# Fitting an antibody to a charged patch on RsfS

How do you grip a surface that water already suits so well? Our site on the bacterial ribosomal silencing factor RsfS is rich in lysine and arginine, with acidic and nonpolar side chains close by. A binder has to compensate each charge it buries while finding some hydrocarbon to lean against.

Here is the target: MKKDEFNLILEDLHKRRIPGEIKKTVQILLDKKAEKITVLKLKGLSEMTDYLVICSGNSARQNKALADAVKDNLKKELQLQPLGCEGEKLSEWILVDYVDFIINIFSADWRKKFSLEKLWMDAKRYDFSPDF

And here is the starting antibody Fv: VH: EVQLVESGGGLVQPGGSLRLSCAASGFTLSKYLIHWVRQAPGKGLEWVASIQPKFGEISYADSVKGRFTISADTSKNTAYLQMNSLRAEDTAVYYCARELGDGGSYDDLRVMGYWGQGTLVTVSS VL: DIQMTQSPSSLSASVGDRVTITCRASQSIDDDLAWYQQKPGKAPKLLIYSASSLQSGVPSRFSGSRSGTDFTLTISSLQPEDFATYYCQQVEIFPLTFGQGTKVEIK

In silico complex, binder last:
């Protein structure tokens, strides 16, 4: 990602009406070079959570590093800890549950298979990385 | 009870400076998005700037960028608007407002649910 | 930047009349629109948020609706205390922008 493009994505993120915890999460994911960062607003469509944050690492190792970076930084900066975290052992699909939002970190194969963006195609969608 | 009290308005010459204060009570200021909104005499409302200290969120209207600085002092539960290089078109009543939401929850983010009474700034040569 | 075009700029109506004020966004803002009432010499007061949600303490004669990028504030039966200027505001994306206002005069 070019430096100019990265700064434009951060500026767009800042301007949008997205909860501050989620903006911080996306910023952490951008800083750690997560790919295909998508936020879906589920408020009014599902009672299970208000937002989904979806991204991918380029390997299971990076997926784990992304999950760790989010958990560590949200705890340090916002004193925010998840209700639960699943899938870290294999790191092909990591789910981090913050109740009001849920982070999904997928390998490319698992992201295509589950296709949460398609499942929630009626949800308001924000993309914070160059199109894929 | 949520209250916002603006102060620091007055008469100032063009090119001068003034600092407005927004003293908050009944809530923790750093948890909420705080806005400055102005209204020139006989004119409509114009958003000026916003700050949310918890997330480091700061935004400015293009008309004030580089001249105005919004800040907050959490120990005093007070927001500030430092206005530099003032122009005649900055003459207005300046309102402080708090978002309706519960500090970071989704519903009612940015919506200006609570307002102070305003403080008048007059920039006149 | 999102422009909010509000109409009419002013209107006169009698007590008991149904009053409709419209606001058009220059692009999609979903339901992220608020309506405010301002009486002379007073701070604005929130009436409606999220296009149609009535703020606590606001009389039920006020309602809001949306059709695409067109938003409507309706006062079902105008009362003497409703003499005021009304503003819409989008809160979807910074900079936050207000409509120009609609002055409602009661005769």
């Amino acid at each position: 990602m070019k430096k100019d493009e990265f700064n434009l994505i951060l500026e767009d993120l800042h301007k949008r009406r997205i909860p501050g915890e989620i903006k911080k999460t996306v910023q952490i994911l951008l800083d750690k070079k997560a790919e295909k960062i998508t936020v879906l607003k589920l408020k009014g469509l599902s009672e299970m959570t208000d937002y989904l944050v979806i991204c991918s690492g380029n390997s299971a190792r990076q997926n784990k590093a992304l999950a760790d970076a989010v958990k560590d930084n949200l705890k340090k900066e916002l004193q925010l800890q998840p209700l639960g975290c699943e899938g870290e052992k294999l790191s092909e699909w990591i789910l981090v549950d913050y109740v009001d939002f849920i982070i999904n970190i997928f390998s490319a194969d698992w992201r295509k298979k589950f296709s949460l963006e398609k499942l929630w195609m009626d949800a308001k969608r924000y993309d914070f990385s160059p199109d894929f | 009870e949520v209250q916002l009290v603006e102060s620091g308005g007055g008469l100032v010459q063009p090119g001068g400076s003034l600092r407005l204060s927004c003293a908050a009570s009944g809530f923790t200021l750093s948890k909420y998005l705080i806005h400055w909104v102005r209204q020139a005499p006989g004119k409509g409302l114009e958003w000026v700037a916003s700050i949310q200290p918890k997330f480091g969120e700061i935004s400015y209207a293009d008309s004030v960028k580089g001249r105005f600085t919004i800040s907050a002092d959490t120990s005093k539960n007070t927001a500030y608007l430092q206005m530099n290089s003032l122009r005649a078109e900055d003459t207005a009543v300046y309102y402080c407002a708090r978002e309706l939401g519960d500090g970071g929850s989704y519903d009612d983010l940015r919506v200006m649910g609570y307002w102070g009474q305003g403080t008048l700034v007059t920039v006149s040569s | 930047d999102i422009q909010m075009t509000q109409s009419p700029s002013s209107l006169s109506a009698s007590v008991g009349d149904r009053v409709t004020i419209t606001c058009r966004a220059s692009q999609s803002i979903d339901d992220d629109l608020a309506w405010y009432q301002q009486k002379p010499g007073k701070a604005p007061k929130l009436l409606i948020y999220s296009a149609s949600s009535l703020q606590s303490g606001v009389p039920s004669r006020f309602s809001g609706s949306r059709s695409g990028t067109d938003f409507t504030l309706t006062i079902s039966s105008l009362q003497p205390e409703d003499f005021a200027t009304y503003y819409c505001q989008q809160v979807e994306i910074f900079p936050l922008t207000f409509g120009q206002g609609t002055k409602v005069e009661i005769k």

All structures here are computed, and each outcome reflects a model's assessment of the interface, with nothing measured.

Binder residues carry HC or LC, for heavy or light chain, and unlabelled residues are the target's. Numbering runs sequentially along each chain. We compare every mutant with the best design so far, called the reference.

## The light chain and the basic loop

We begin with HC K54H and LC D32N/I93P/F94M. HC Lys54 forms a salt bridge with Glu21, as LC Asp32 does with Arg17. LC Ile93 rests on Lys15 and Arg16, and LC Phe94 holds Lys15 through packing and a backbone hydrogen bond.

Predicted binding trails the reference's by a wide margin. No reliable pose emerges. Losing salt bridges or constraining the loop with proline could be responsible.

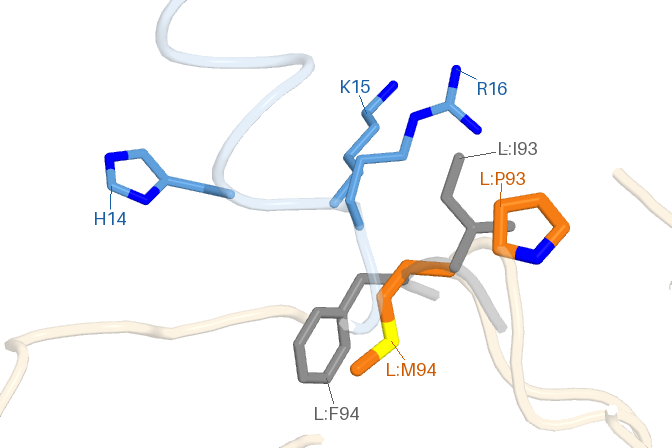
LC F94M/I93P beside His14, Lys15 and Arg16, with old side chains gray, new ones orange and target residues blue. The close-ups each come from a single predicted structure, whose polar contacts are dashed; some don't hold up in repeat predictions, and the text doesn't count them.

Next come HC D102L and LC F94L. HC Asp102 has no lasting contact, while LC Phe94 lies against Lys15.

Binding is predicted to be stronger, and this becomes the reference. LC Leu94 keeps the backbone bond and also reaches His14. HC Leu102 finds no stable partner, but its loop gains packing on Ile18, Lys43 and Asp100, while some heavy-chain contacts with His14 disappear. Either edit might help the loops settle.

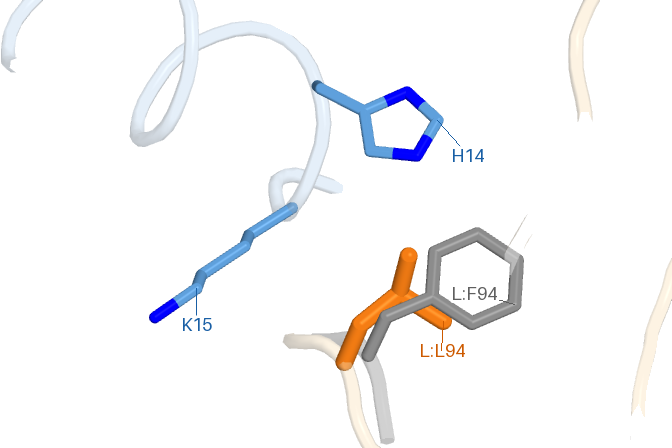
LC F94L beside His14 and Lys15.

Now consider HC Y32N, replacing a tyrosine in the first heavy-chain loop that has no regular contact with RsfS.

In the model, the target is engaged about as well as before, so the reference stays. Asparagine makes no lasting contact either, suggesting that the ring matters little here.

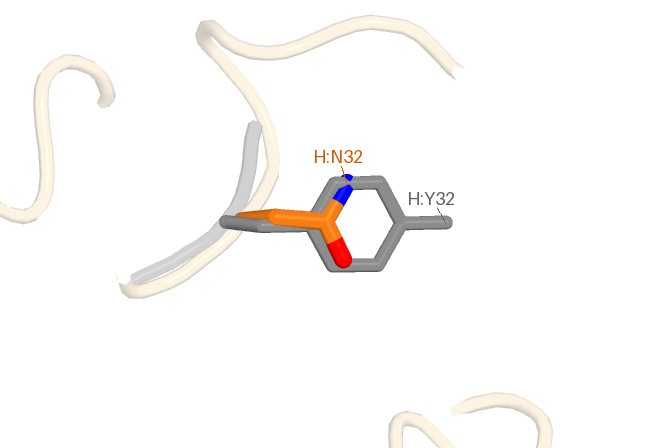
HC Y32N, with no target residue near enough to draw.

LC E92Y replaces a glutamate that pairs with Arg16 and Lys124 and bonds to Arg17, backbone to backbone.

Predicted affinity hardly departs from the reference, which we keep. Tyrosine preserves the backbone bond and meets Lys124 with packing and a hydrogen bond, perhaps offsetting the lost salt bridges.

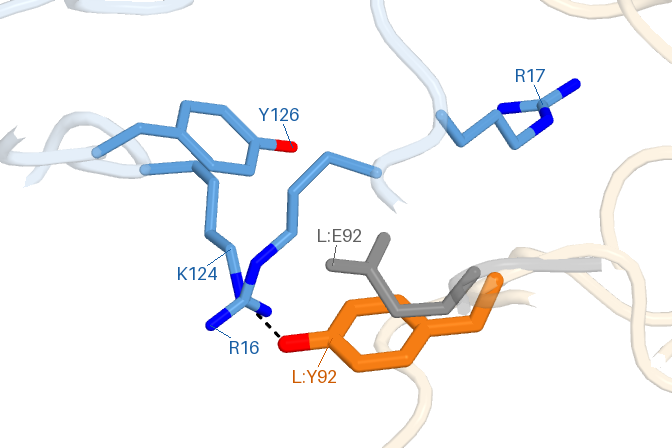
LC E92Y among Arg16, Arg17, Lys124 and Tyr126.

## The heavy chain and the helix around Glu21

Take HC S30Y/F55V/I58T/L100P. HC Phe55 covers Gly20, Glu21 and Leu78, and the backbone of HC Ile58 bonds to His14. HC Ser30 and HC Leu100 have no consistent partners.

This mutant surpasses the reference in predicted binding, and all its edits carry forward. HC Val55 covers the same residues with less bulk, HC Tyr30 grazes Gln79, and HC Pro100 stays out of steady contact. HC Thr58 only brushes His14, which HC Glu57 now packs against and hydrogen-bonds. The loop may sit better, though no single edit can take the credit.

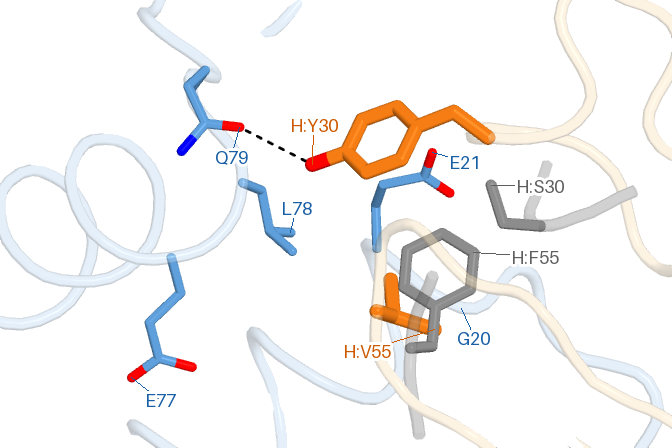
HC F55V/S30Y near Gly20, Glu21, Leu78 and Gln79.

What about HC Q52A/E57T/Y106H with LC D30L? HC Gln52 skims Gly20 and Glu21, and HC Glu57 holds His14 and Lys23. HC Tyr106 lies across Pro19, Asp50, Tyr51 and Asp100, while LC Asp30 pairs with Lys124.

Computed binding is far weaker, and the model cannot place the antibody with confidence. Removing acidic partners from both lysines while shrinking an aromatic contact may be too much at once.

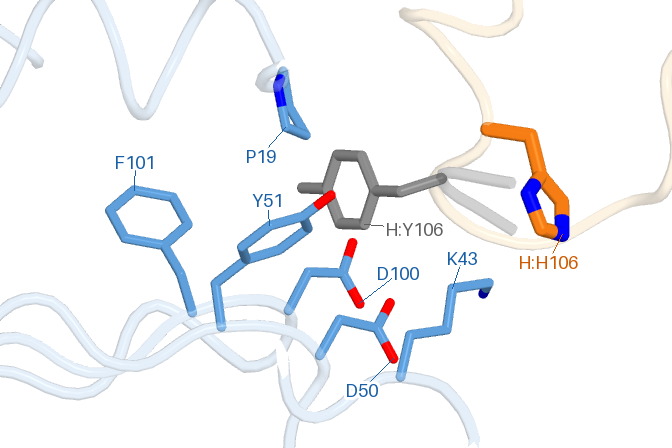
HC Y106H near Pro19, Asp50, Tyr51 and Asp100.

HC Y32N comes up again on the current reference, where the tyrosine still lacks a stable contact.

With it in place, the target is predicted to be engaged better, and we have a new reference. Asparagine itself holds nothing, but the pose shifts. HC Gln52 hydrogen-bonds to Glu21 and the Gly20 backbone, HC Lys54 packs against Glu21, and HC Tyr106 leaves Pro19, Tyr51 and Asp100. The benefit seems indirect and, since this edit was neutral earlier, dependent on the heavy-chain edits adopted in between.

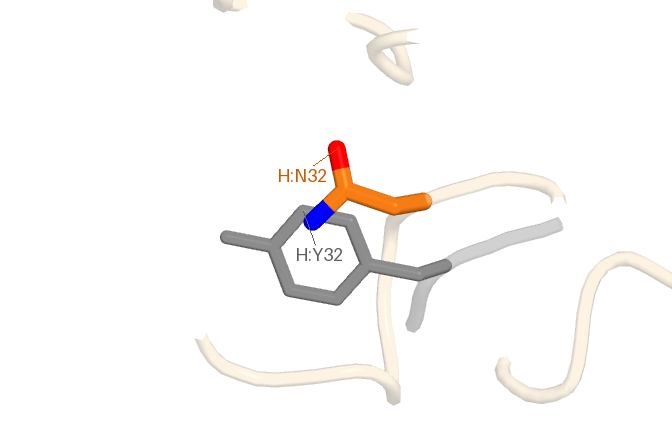
HC Y32N, with no target residue within drawing range.

## Around Arg17

We turn to LC D30S/L96Q. LC Asp30 makes a salt bridge with Lys124, and LC Leu96 leans on Arg17.

The affinity prediction is a decline. LC Gln96 keeps the packing and adds a hydrogen bond to Arg17, but LC Ser30 scarcely reaches Lys124, and heavy-chain bonds to His14 vanish. The new hydrogen bond may not repay the lost charge pair.

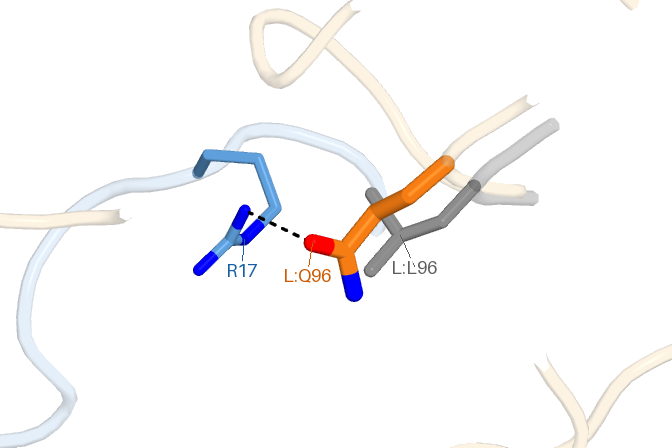
LC L96Q beside Arg17.

In HC Y106E/R110Y, the original tyrosine only grazes Lys43. The arginine bonds to Arg17 through its backbone, with the two positive charges close together.

Predicted binding resembles that of the reference, which stands. HC Glu106 remains marginal. HC Tyr110 keeps the backbone bond, packs against Arg17 and Lys41, and adds hydrogen bonds to Tyr51 and the Arg17 backbone. These richer contacts do not explain why nothing is gained.

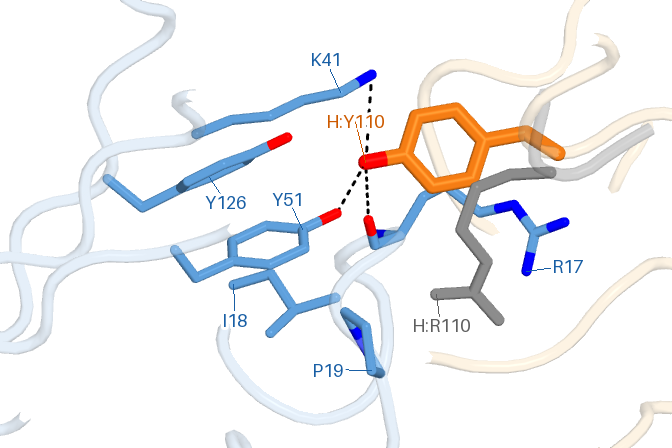
HC R110Y among Arg17, Pro19, Lys41 and Tyr51.

Another mutant joins HC S59N/R110F to LC E92Y/L96S. HC Ser59 bonds to His14, LC Glu92 pairs with Lys124, and both HC Arg110 and LC Leu96 contact Arg17.

Binding is expected to be much weaker. HC Phe110 meets Arg17 without the backbone bond, while LC Ser96 hardly reaches it and HC Asn59 only brushes His14. LC Tyr92 bonds to Arg16 and rests on Lys124. That tyrosine was tolerated earlier, so a looser hold on Arg17 is a plausible cause.

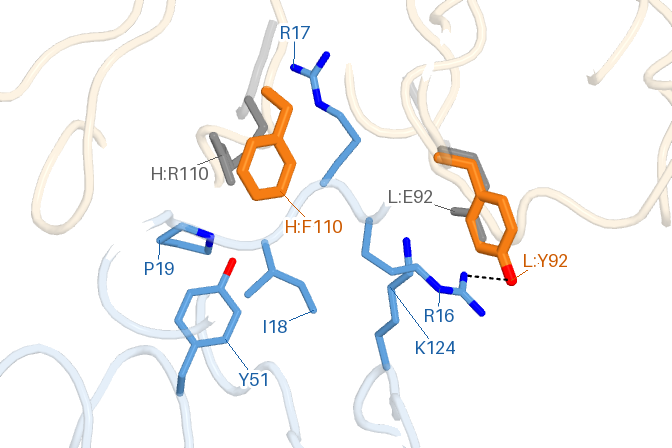
HC R110F and LC E92Y near Arg16, Arg17, Tyr51 and Lys124.

Now take HC E99W/G103N/G104E/R110L. HC Glu99 forms a salt bridge with Arg17, alongside the backbone bond from HC Arg110. HC Gly103 skims Asp50 and Asp100, and HC Gly104 skims Lys43.

The modelled mutant engages RsfS far worse than the reference. Among the new residues, only HC Leu110 holds a contact, packing against Arg17. HC Leu102, which in the reference has settled onto Glu21 and Tyr51, loses both. Depriving Arg17 of its countercharge probably hurts, and replacing the glycines may distort the loop.

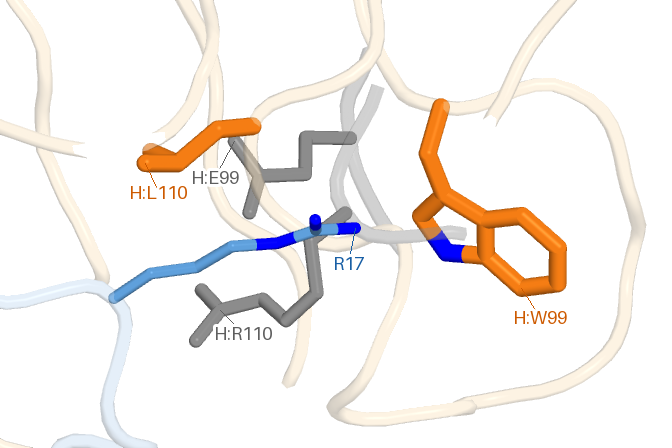
HC R110L/E99W around Arg17, with the old binder overlaid on the new pose.

## The flanks at His14, Lys15 and Lys43

Next is HC Q52L/G103D with LC I93V/L94W. HC Gln52 bonds to Gly20 and Glu21, and HC Gly103 lies near Asp50 and Asp100. Both light-chain residues touch Lys15, with LC Leu94 also reaching Arg17.

Predicted affinity falls steeply. LC Val93 and LC Trp94 preserve their predecessors' contacts, but neither new heavy-chain residue finds a partner. Leucine cannot supply glutamine's hydrogen bonds, and the added aspartate may be repelled by the target's own.

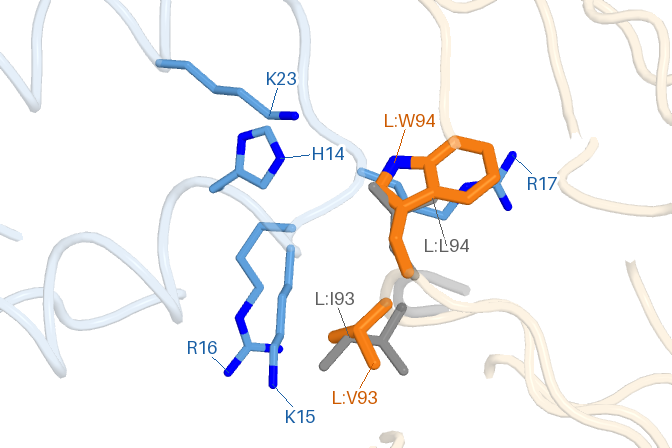
LC L94W/I93V near His14, Lys15, Arg16 and Arg17.

HC E57L/R110Q replaces the glutamate holding His14 and Lys23 and the arginine beside Arg17.

Computed binding is close to that of the reference, so neither edit is adopted. HC Leu57 rests against Lys23, and the hydrogen bonds to His14 go. HC Gln110 retains its backbone bond and adds bonds to Lys41 and the Arg17 backbone. Gains may cancel losses, or the His14 bonds may simply be dispensable.

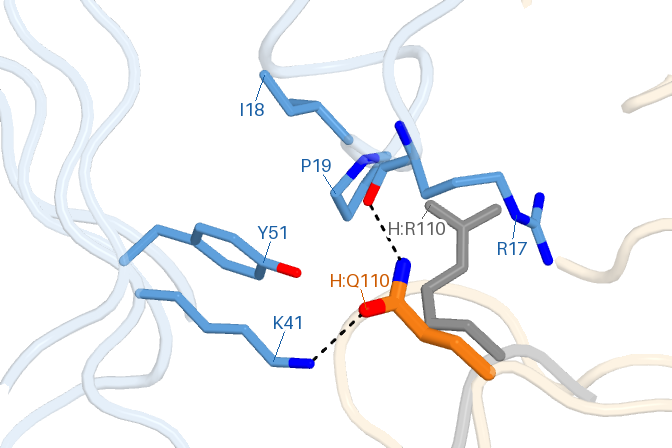
HC R110Q among Arg17, Pro19, Lys41 and Tyr51.

Consider HC S59G/G103S/S105Y/Y106Q. HC Ser59 bonds to His14, HC Gly103 brushes Asp50 and Asp100, and the other two lightly touch Lys43.

Predicted binding is weaker. HC Gln106 gains a backbone bond to Lys43, but HC Gly59 and HC Ser103 make only glancing contacts, and HC Tyr105 has none that last. The His14 bonds disappear, though the previous mutant tolerated that, so altered loop flexibility may also contribute.

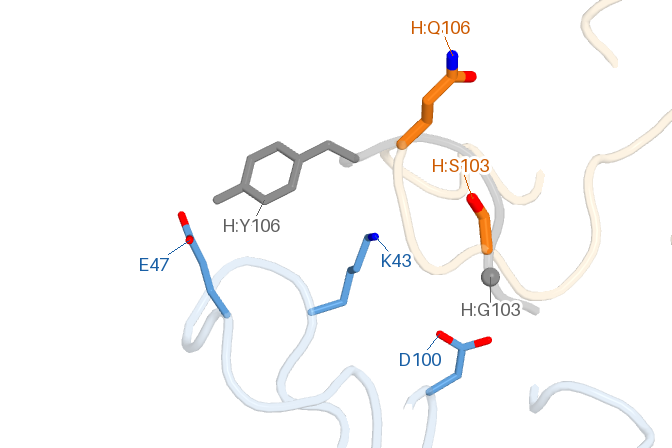
HC G103S/Y106Q near Lys43, Glu47 and Asp100.

## The whole interface

The best design carries HC S30Y/Y32N/F55V/I58T/L100P/D102L and LC F94L. It is predicted to bind far better than the start, with a confidently modelled interface.

Its sequence is: VH: EVQLVESGGGLVQPGGSLRLSCAASGFTLYKNLIHWVRQAPGKGLEWVASIQPKVGETSYADSVKGRFTISADTSKNTAYLQMNSLRAEDTAVYYCAREPGLGGSYDDLRVMGYWGQGTLVTVSS VL: DIQMTQSPSSLSASVGDRVTITCRASQSIDDDLAWYQQKPGKAPKLLIYSASSLQSGVPSRFSGSRSGTDFTLTISSLQPEDFATYYCQQVEILPLTFGQGTKVEIK

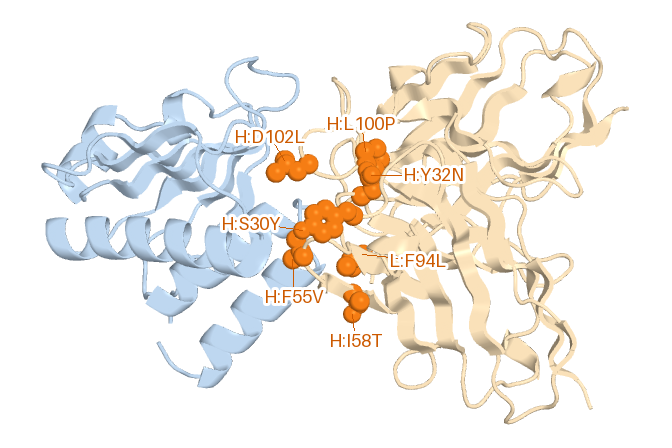
The final complex, with RsfS pale blue, the binder pale orange and side chains that differ from the start as orange spheres.

So what does this target want? The predictions favor acidic partners for its positive charges: HC Glu99 for Arg17, and LC Asp30, LC Asp32 and LC Glu92 for Lys124, although tyrosine can stand in at LC 92 in at least one background. At Glu21, they favor a hydrogen-bonding HC Gln52 and a positive HC Lys54.

Between the charges, they favor modest aliphatic side chains: HC Val55 over Gly20, HC Leu102 against Pro19, Tyr51 and Phe101, and LC Ile93, LC Leu94 and LC Leu96 along Lys15 and Arg17. Backbone bonds from LC 94 to Lys15, and from LC 91 and HC 110 to Arg17, complete the hold. At HC 110, arginine, tyrosine and glutamine all preserve that bond.

The predictions discourage stripping partners from Arg17, Glu21 or Lys124, placing a purely nonpolar side chain at HC 110, and replacing HC Gly103. Each of those warnings comes from combined edits, so the blame on any one position remains an inference.